Interviewer: The target is a C_GCAxxG_C_C family protein from the Terrabacteria group: MSKVQEAVVCFNESFSCSQAVFSTYATQFGLDKETAFRVSASFGGGMARMGDTCGAVTGAFMVIGLKYGKTRAEDEDSKERTFQVVQEFVSRFRECNGSIICRDLLGCDISTKDGAKKAKEHNLFNTICPNLVKNSAQLLEEILNL

The starting design is a 92-residue minibinder: DEYKLKLAYIGTALNSLMQASDEYKAAQLKFLKDAVKDTGIKITKEAFDEIVEQARKNAKKQYEDGYASDEDKLSEEELEEVFDELIKEFNQ

Backbone model:
Amino acid sequence: MSKVQEAVVCFNESFSCSQAVFSTYATQFGLDKETAFRVSASFGGGMARMGDTCGAVTGAFMVIGLKYGKTRAEDEDSKERTFQVVQEFVSRFRECNGSIICRDLLGCDISTKDGAKKAKEHNLFNTICPNLVKNSAQLLEEILNL
Amino acid sequence: DEYKLKLAYIGTALNSLMQASDEYKAAQLKFLKDAVKDTGIKITKEAFDEIVEQARKNAKKQYEDGYASDEDKLSEEELEEVFDELIKEFNQ
């Protein structure tokens, strides 16, 4: 059963985009919800409000890592598969949204005082970002066959 | 339960519309309509009232947490217009 709605609701409960995406899917790979929240916490706001890679995207990267990531140094096949899956996700996310970068997606640079003020005044985190979380979750489910 | 999750999801979309500046309202209305369609919830007055209550609760918390600048940019009259539009589109 799809968990896209769960991911969007999680974001609306004031968790970051990365926490919403990662925590929703991490548990089916054996990672407890509290740990998933902690691991993904630093990626909100395009990596700690630097306005760089969107948290909905970095949260998805972490899910991909849980499913495909190597755990032995010599496992080059898992590494290559992980990278290929990440590149496919990014390609499709860009097709849907135009970018994976927070400041492009919001139309302002939240790492600056003016950009952060604009994003808050226009409520961009609560109007644009839920849709990004939705799209990220949808793409994850399609690509990973979840 | 699954029904409550679906109402909360629609509530997220309504909250987004309630907070949207004028230039984003059309996009956020589409997001709300998509949320109703995606969940398959039959919109009754009772369901809509619950969705509004959840949306207002979330908006208030987001404002108190410093995550949003405003709680709600829709009047009760505008919310009634949103309800009527959803009924027309989904409950023919």

Where do they meet?

Designer: On a mostly helical site. Binder helix 1 lies against target Q5, V8, V9 and N12, and helix 2 against target L124, T127, P130 and K134. Helix 3 also reaches target N12, and the following loop meets target N123. Every structure and outcome here is computed, and none is measured.

Interviewer: Each candidate is compared with the best design so far, the parent. What does Y9I+Q19S do?

Designer: It is predicted to bind much more weakly, with no reliable placement on the target. In the parent's helix 1, Y9 rests on target Q5 and V8, and Q19 hydrogen-bonds to target N123 and N126. Either smaller replacement could be responsible.

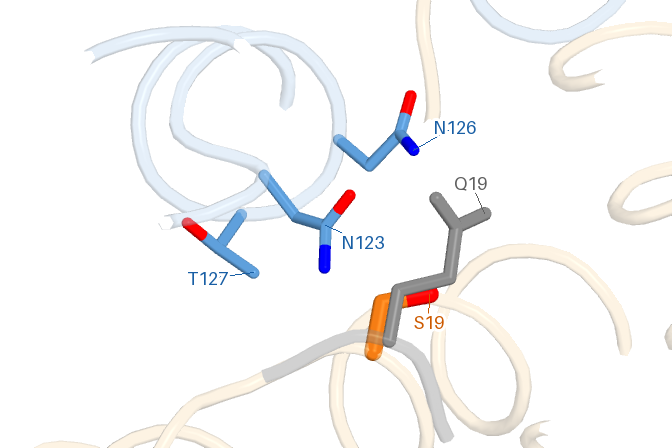
Q19S, with the old side chain gray, the new one orange, and target N123, N126 and T127 blue. The close-ups each come from a single predicted structure, whose polar contacts are dashed; the description keeps to bonds found in a majority of the models.

Interviewer: And S16F+S69Y?

Designer: Predicted binding is weaker. In helix 1, F16 trades a hydrogen bond to the target's N126 backbone for packing against target V8, N12, N126 and P130. In the loop, Y69 touches target K120 but gives up hydrogen bonding to target N123. The added packing may not repay those losses.

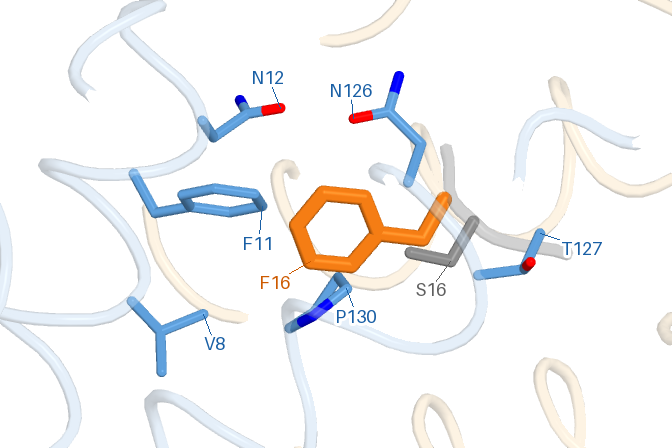
S16F among target V8, N12, N126 and P130.

Interviewer: What about Y9Q+F31L?

Designer: It scores far below the parent, and no dependable arrangement emerges. The swaps remove the rings that cover target Q5, V8 and P130. Lost nonpolar surface is a plausible cause, though neither swap is isolated.

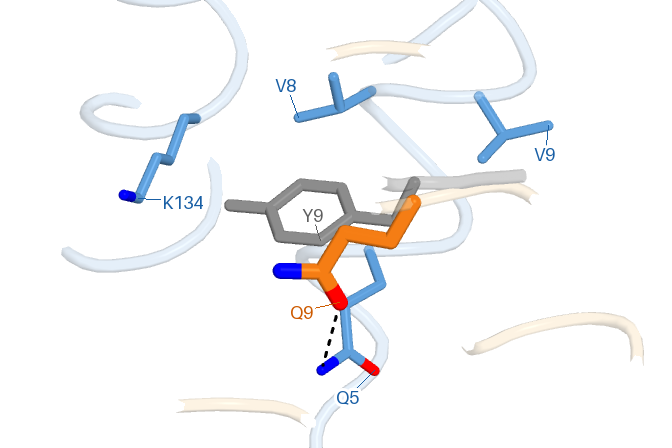
Y9Q beside target Q5, V8, V9 and K134.

Interviewer: How does D38L+S69T fare?

Designer: Predicted binding is much weaker, and the binder's position becomes uncertain. Leucine cannot keep D38's salt bridge from helix 2 to target K134, and threonine's extra methyl might disturb hydrogen bonding to target N123.

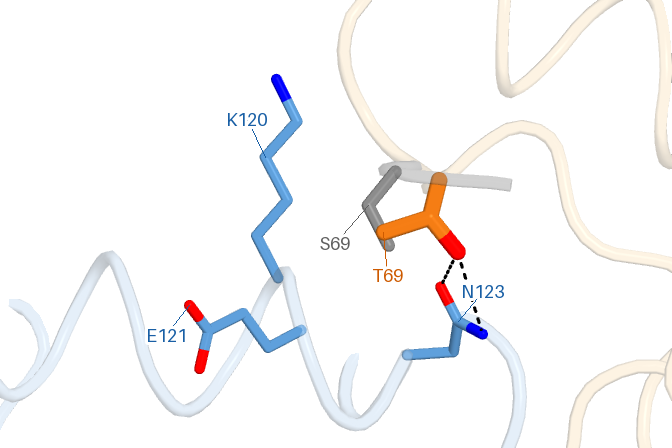
S69T near target K120, E121 and N123.

Interviewer: And Y9L alone?

Designer: It is predicted to destabilize the complex greatly. Leucine still touches target Q5 and V8, but binder L5 leaves target E6, Q62 loses its bond to the target's N12 backbone, and S69 loses a bond to target N123. The larger tyrosine may help seat the whole binder.

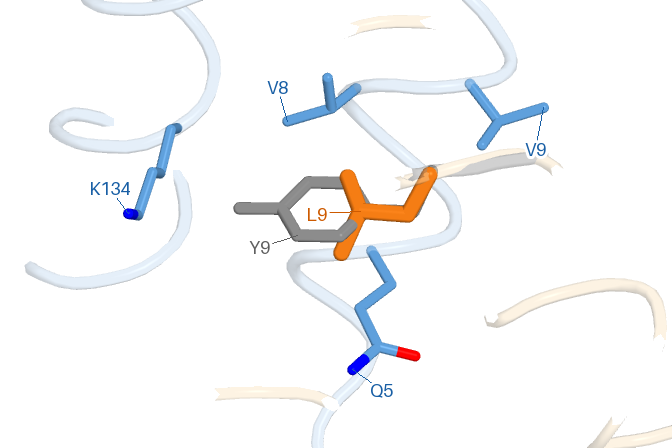
Y9L with target Q5, V8, V9 and K134.

Interviewer: What happens with Q19N+D70S?

Designer: It scores far below the parent. N19 holds target N123 but loses target N126, probably because asparagine is a carbon shorter. Binder N15, Q62 and S69 also lose hydrogen bonds. Loop position 70 has no lasting target contact either way, though it could act indirectly.

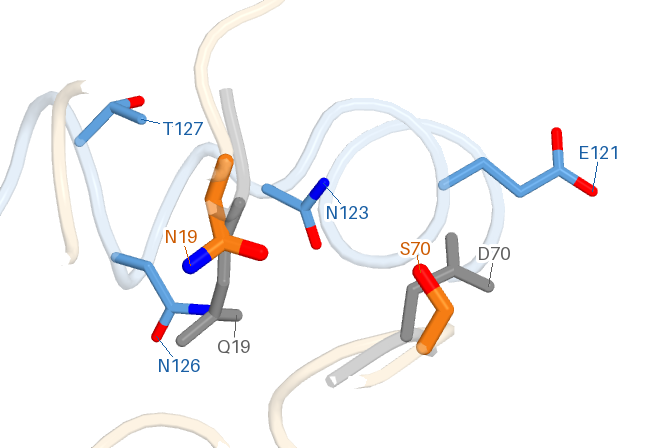
Q19N+D70S with target E121, N123, N126 and T127.

Interviewer: What about A20V+Y24F?

Designer: This candidate is predicted to bind more weakly. In a loop, V20 settles against target T127, which alanine only grazes, but in helix 2, F24 loses tyrosine's contact with target L124. The hydroxyl may help position the ring, or valine may be too bulky.

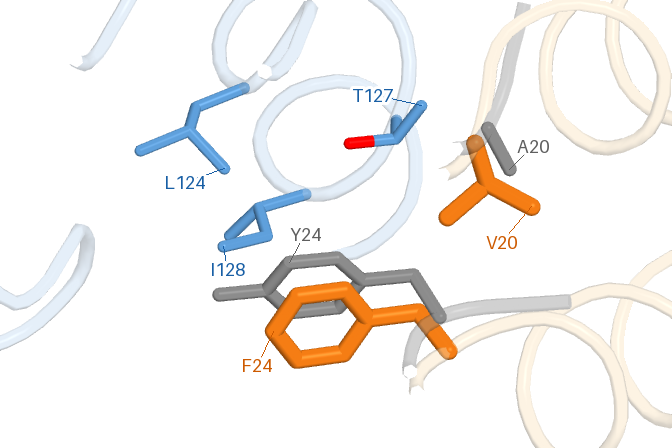
A20V+Y24F beside target L124, T127 and I128.

Interviewer: And D70E+K73E?

Designer: It scores below the parent. Neither loop glutamate keeps contact with the target, whereas K73 brushes target E121 and N123. Reversing the charge near that acidic residue may repel the loop, consistent with binder S69 losing its backbone hydrogen bond to target N123.

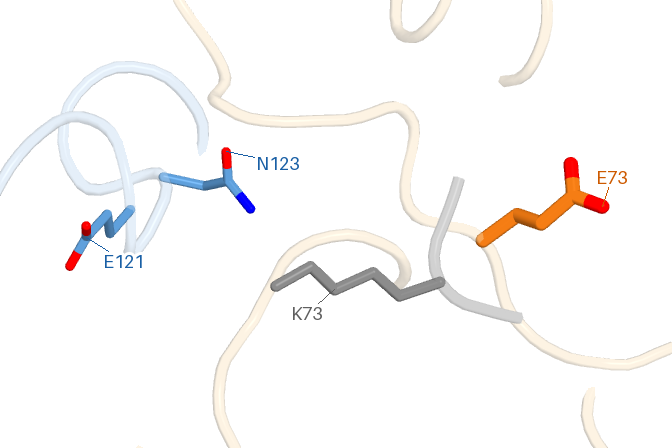
K73E near target E121 and N123.

Interviewer: What does D38A do?

Designer: It is predicted to destabilize the complex, so the starting design remains the parent. The salt bridge to target K134 disappears, and alanine merely skims target Q5. With no other contact changing, the charge pair appears to be useful.

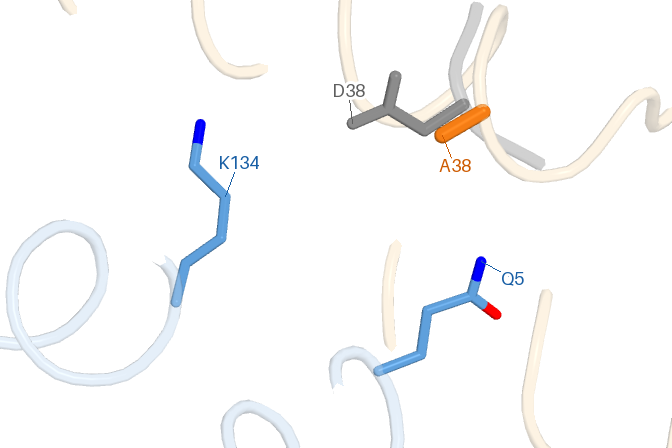
D38A with target Q5 and K134.

Interviewer: How about Q28N?

Designer: It is predicted to bind more tightly and becomes the parent. In helix 2, asparagine keeps glutamine's packing on target T127 and the hydrogen bond to its backbone. Binder A20 now packs there too, while F31 touches target K134 and D34 forms a salt bridge with it. The shorter amide may draw the helix closer, although binder L5 and N58 lose some packing.

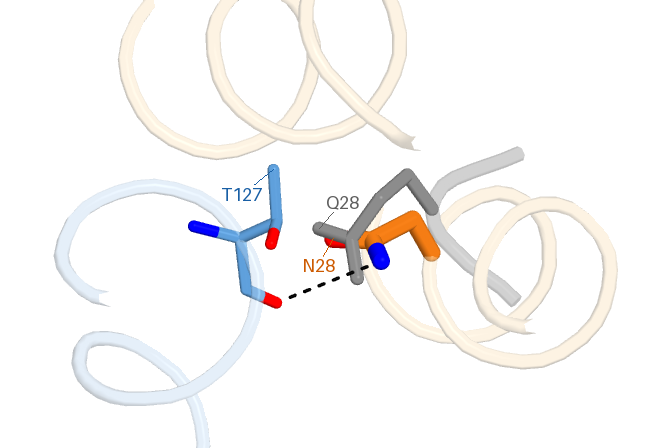
Q28N beside target T127.

Interviewer: And S16A+N58I?

Designer: It scores level with the parent and is not kept. A16 gives up the hydrogen bond to the target's N126 backbone, while I58, in helix 3, lies more fully against target N12. Binder T12 and K61 gain packing and Q62 loses a hydrogen bond, so gains and losses may cancel.

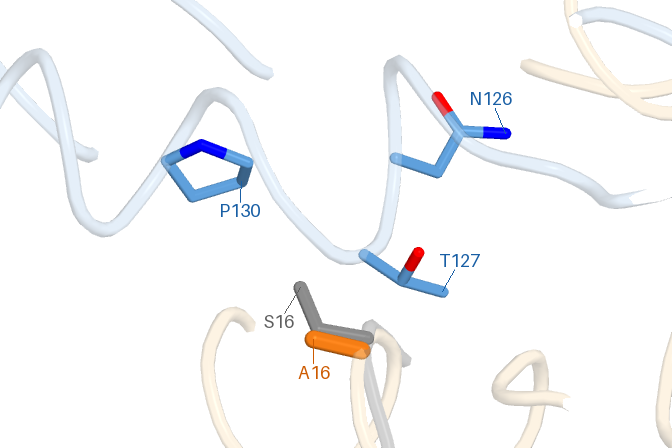
S16A near target N126, T127 and P130.

Interviewer: What comes of A68D+E71K?

Designer: Predicted binding is weaker. Both loop positions have only glancing target contacts, and these dwindle further. Binder Q19 loses its hydrogen bond to target N126, and S69 its backbone bond to target N123. The altered charges may shift the loop and its neighbors.

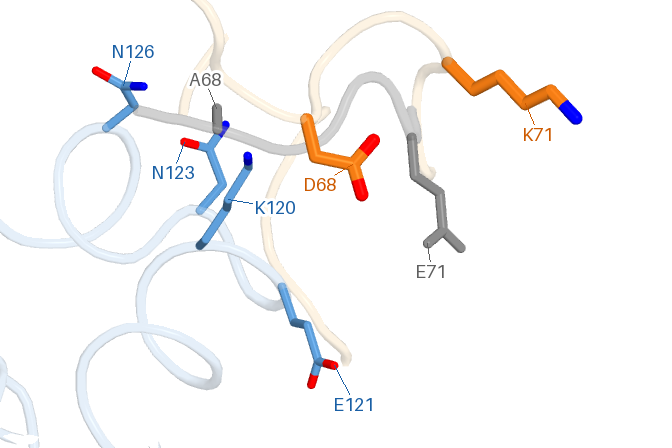
A68D+E71K with target K120, E121, N123 and N126.

Interviewer: And A20S+A68Y?

Designer: Predicted binding is about unchanged, and the parent stays. S20 eases away from target T127, and Y68, despite its size, only brushes the target residues that alanine does. New hydrogen bonds from binder N28 to target N131 and binder Y67 to target R49 may offset losses that include D38's salt bridge.

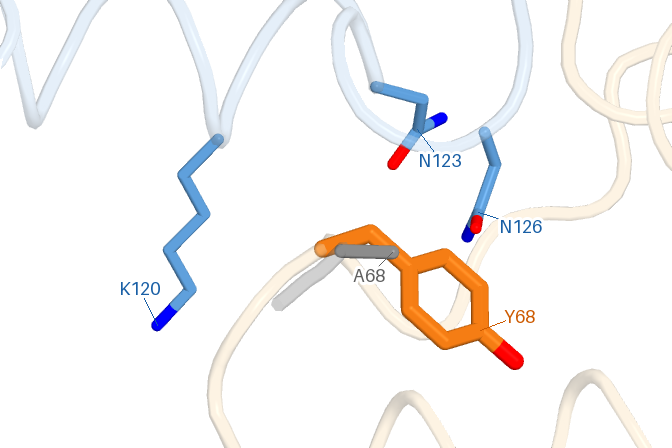
A68Y beside target K120, N123 and N126.

Interviewer: What about A20L?

Designer: It is predicted to bind much more weakly. Leucine makes less contact with target T127 than alanine does, binder F31 leaves target N131, and D38's bridge to target K134 breaks. A bulky residue in this loop may displace helix 2.

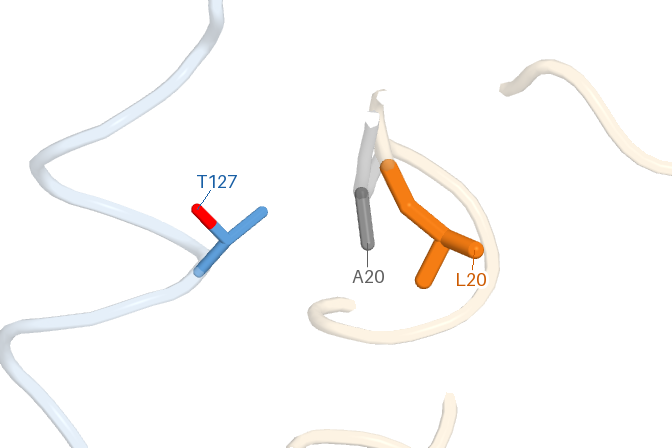
A20L next to target T127.

Interviewer: How does A13F+D38E fare?

Designer: It is predicted to stabilize the complex, and both swaps carry forward. A13, in helix 1, has no lasting target contact, whereas F13 reaches target V8, P130 and K134. E38 preserves the salt bridge to that lysine. The ring plausibly fills a nonpolar gap, taking over as binder F31 leaves target P130 and K134, and D34's bridge is lost too. Neither swap can be credited alone.

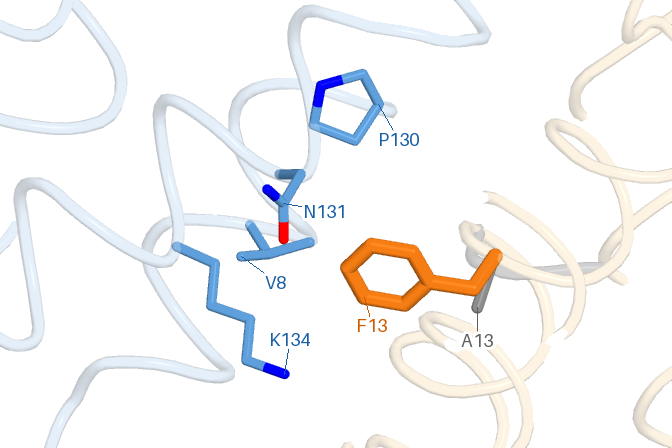
A13F among target V8, P130, N131 and K134.

Interviewer: And S16G+N58I?

Designer: It scores above the parent and replaces it. Glycine gives up serine's bond to the target's N126 backbone, and I58 packs against target N12 as asparagine does. Binder D65 and Y67 gain contact with target S14, while some packing on target F125, N126 and T127 goes. Removing the side chain at 16 may let the binder settle differently. However, the neutral S16A+N58I comes from another parent, so the comparison does not isolate glycine.

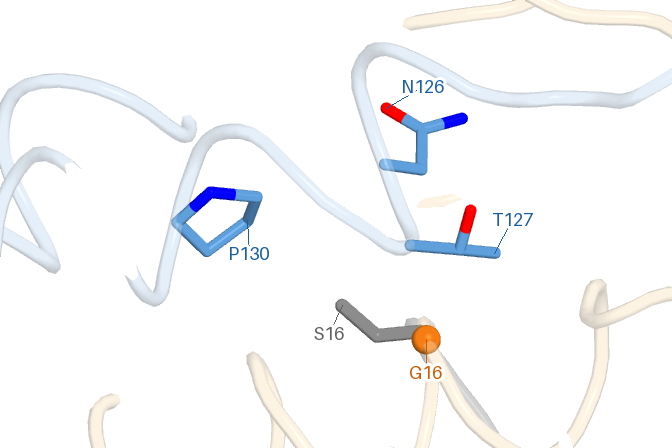
S16G near target N126, T127 and P130.

Interviewer: Which design is best overall?

Designer: The one carrying A13F+S16G+Q28N+D38E+N58I. It scores far above the start, with a confidently predicted interface: DEYKLKLAYIGTFLNGLMQASDEYKAANLKFLKDAVKETGIKITKEAFDEIVEQARKIAKKQYEDGYASDEDKLSEEELEEVFDELIKEFNQ

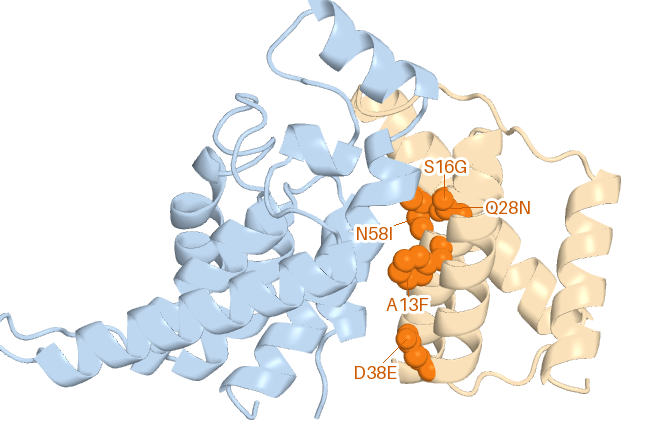
The final complex, with the target pale blue, the binder pale orange, and side chains that differ from the start as orange spheres.

Interviewer: So what does this target want from a binder?

Designer: The predictions favor a nonpolar center with polar contacts around it. On helix 1, that means aromatic Y9 and F13 over the target's V8 and P130 patch, flanked by binder L5, A8 and T12. On helix 2, they favor Y24 against target L124, a short amide at 28 for the target's T127 backbone, and an acid at 38 for target K134. Binder Q19 and S69 supply hydrogen bonds to target N123. Glycine at 16 is favored together with isoleucine at 58, which rests on target N12.

The clearest things to avoid, each shown by a single swap, are leucine at 9, leucine at 20 and alanine in place of the acid at 38. Paired swaps also argue, less directly, against shortening Q19, enlarging S69 or changing the charges in the loop around it.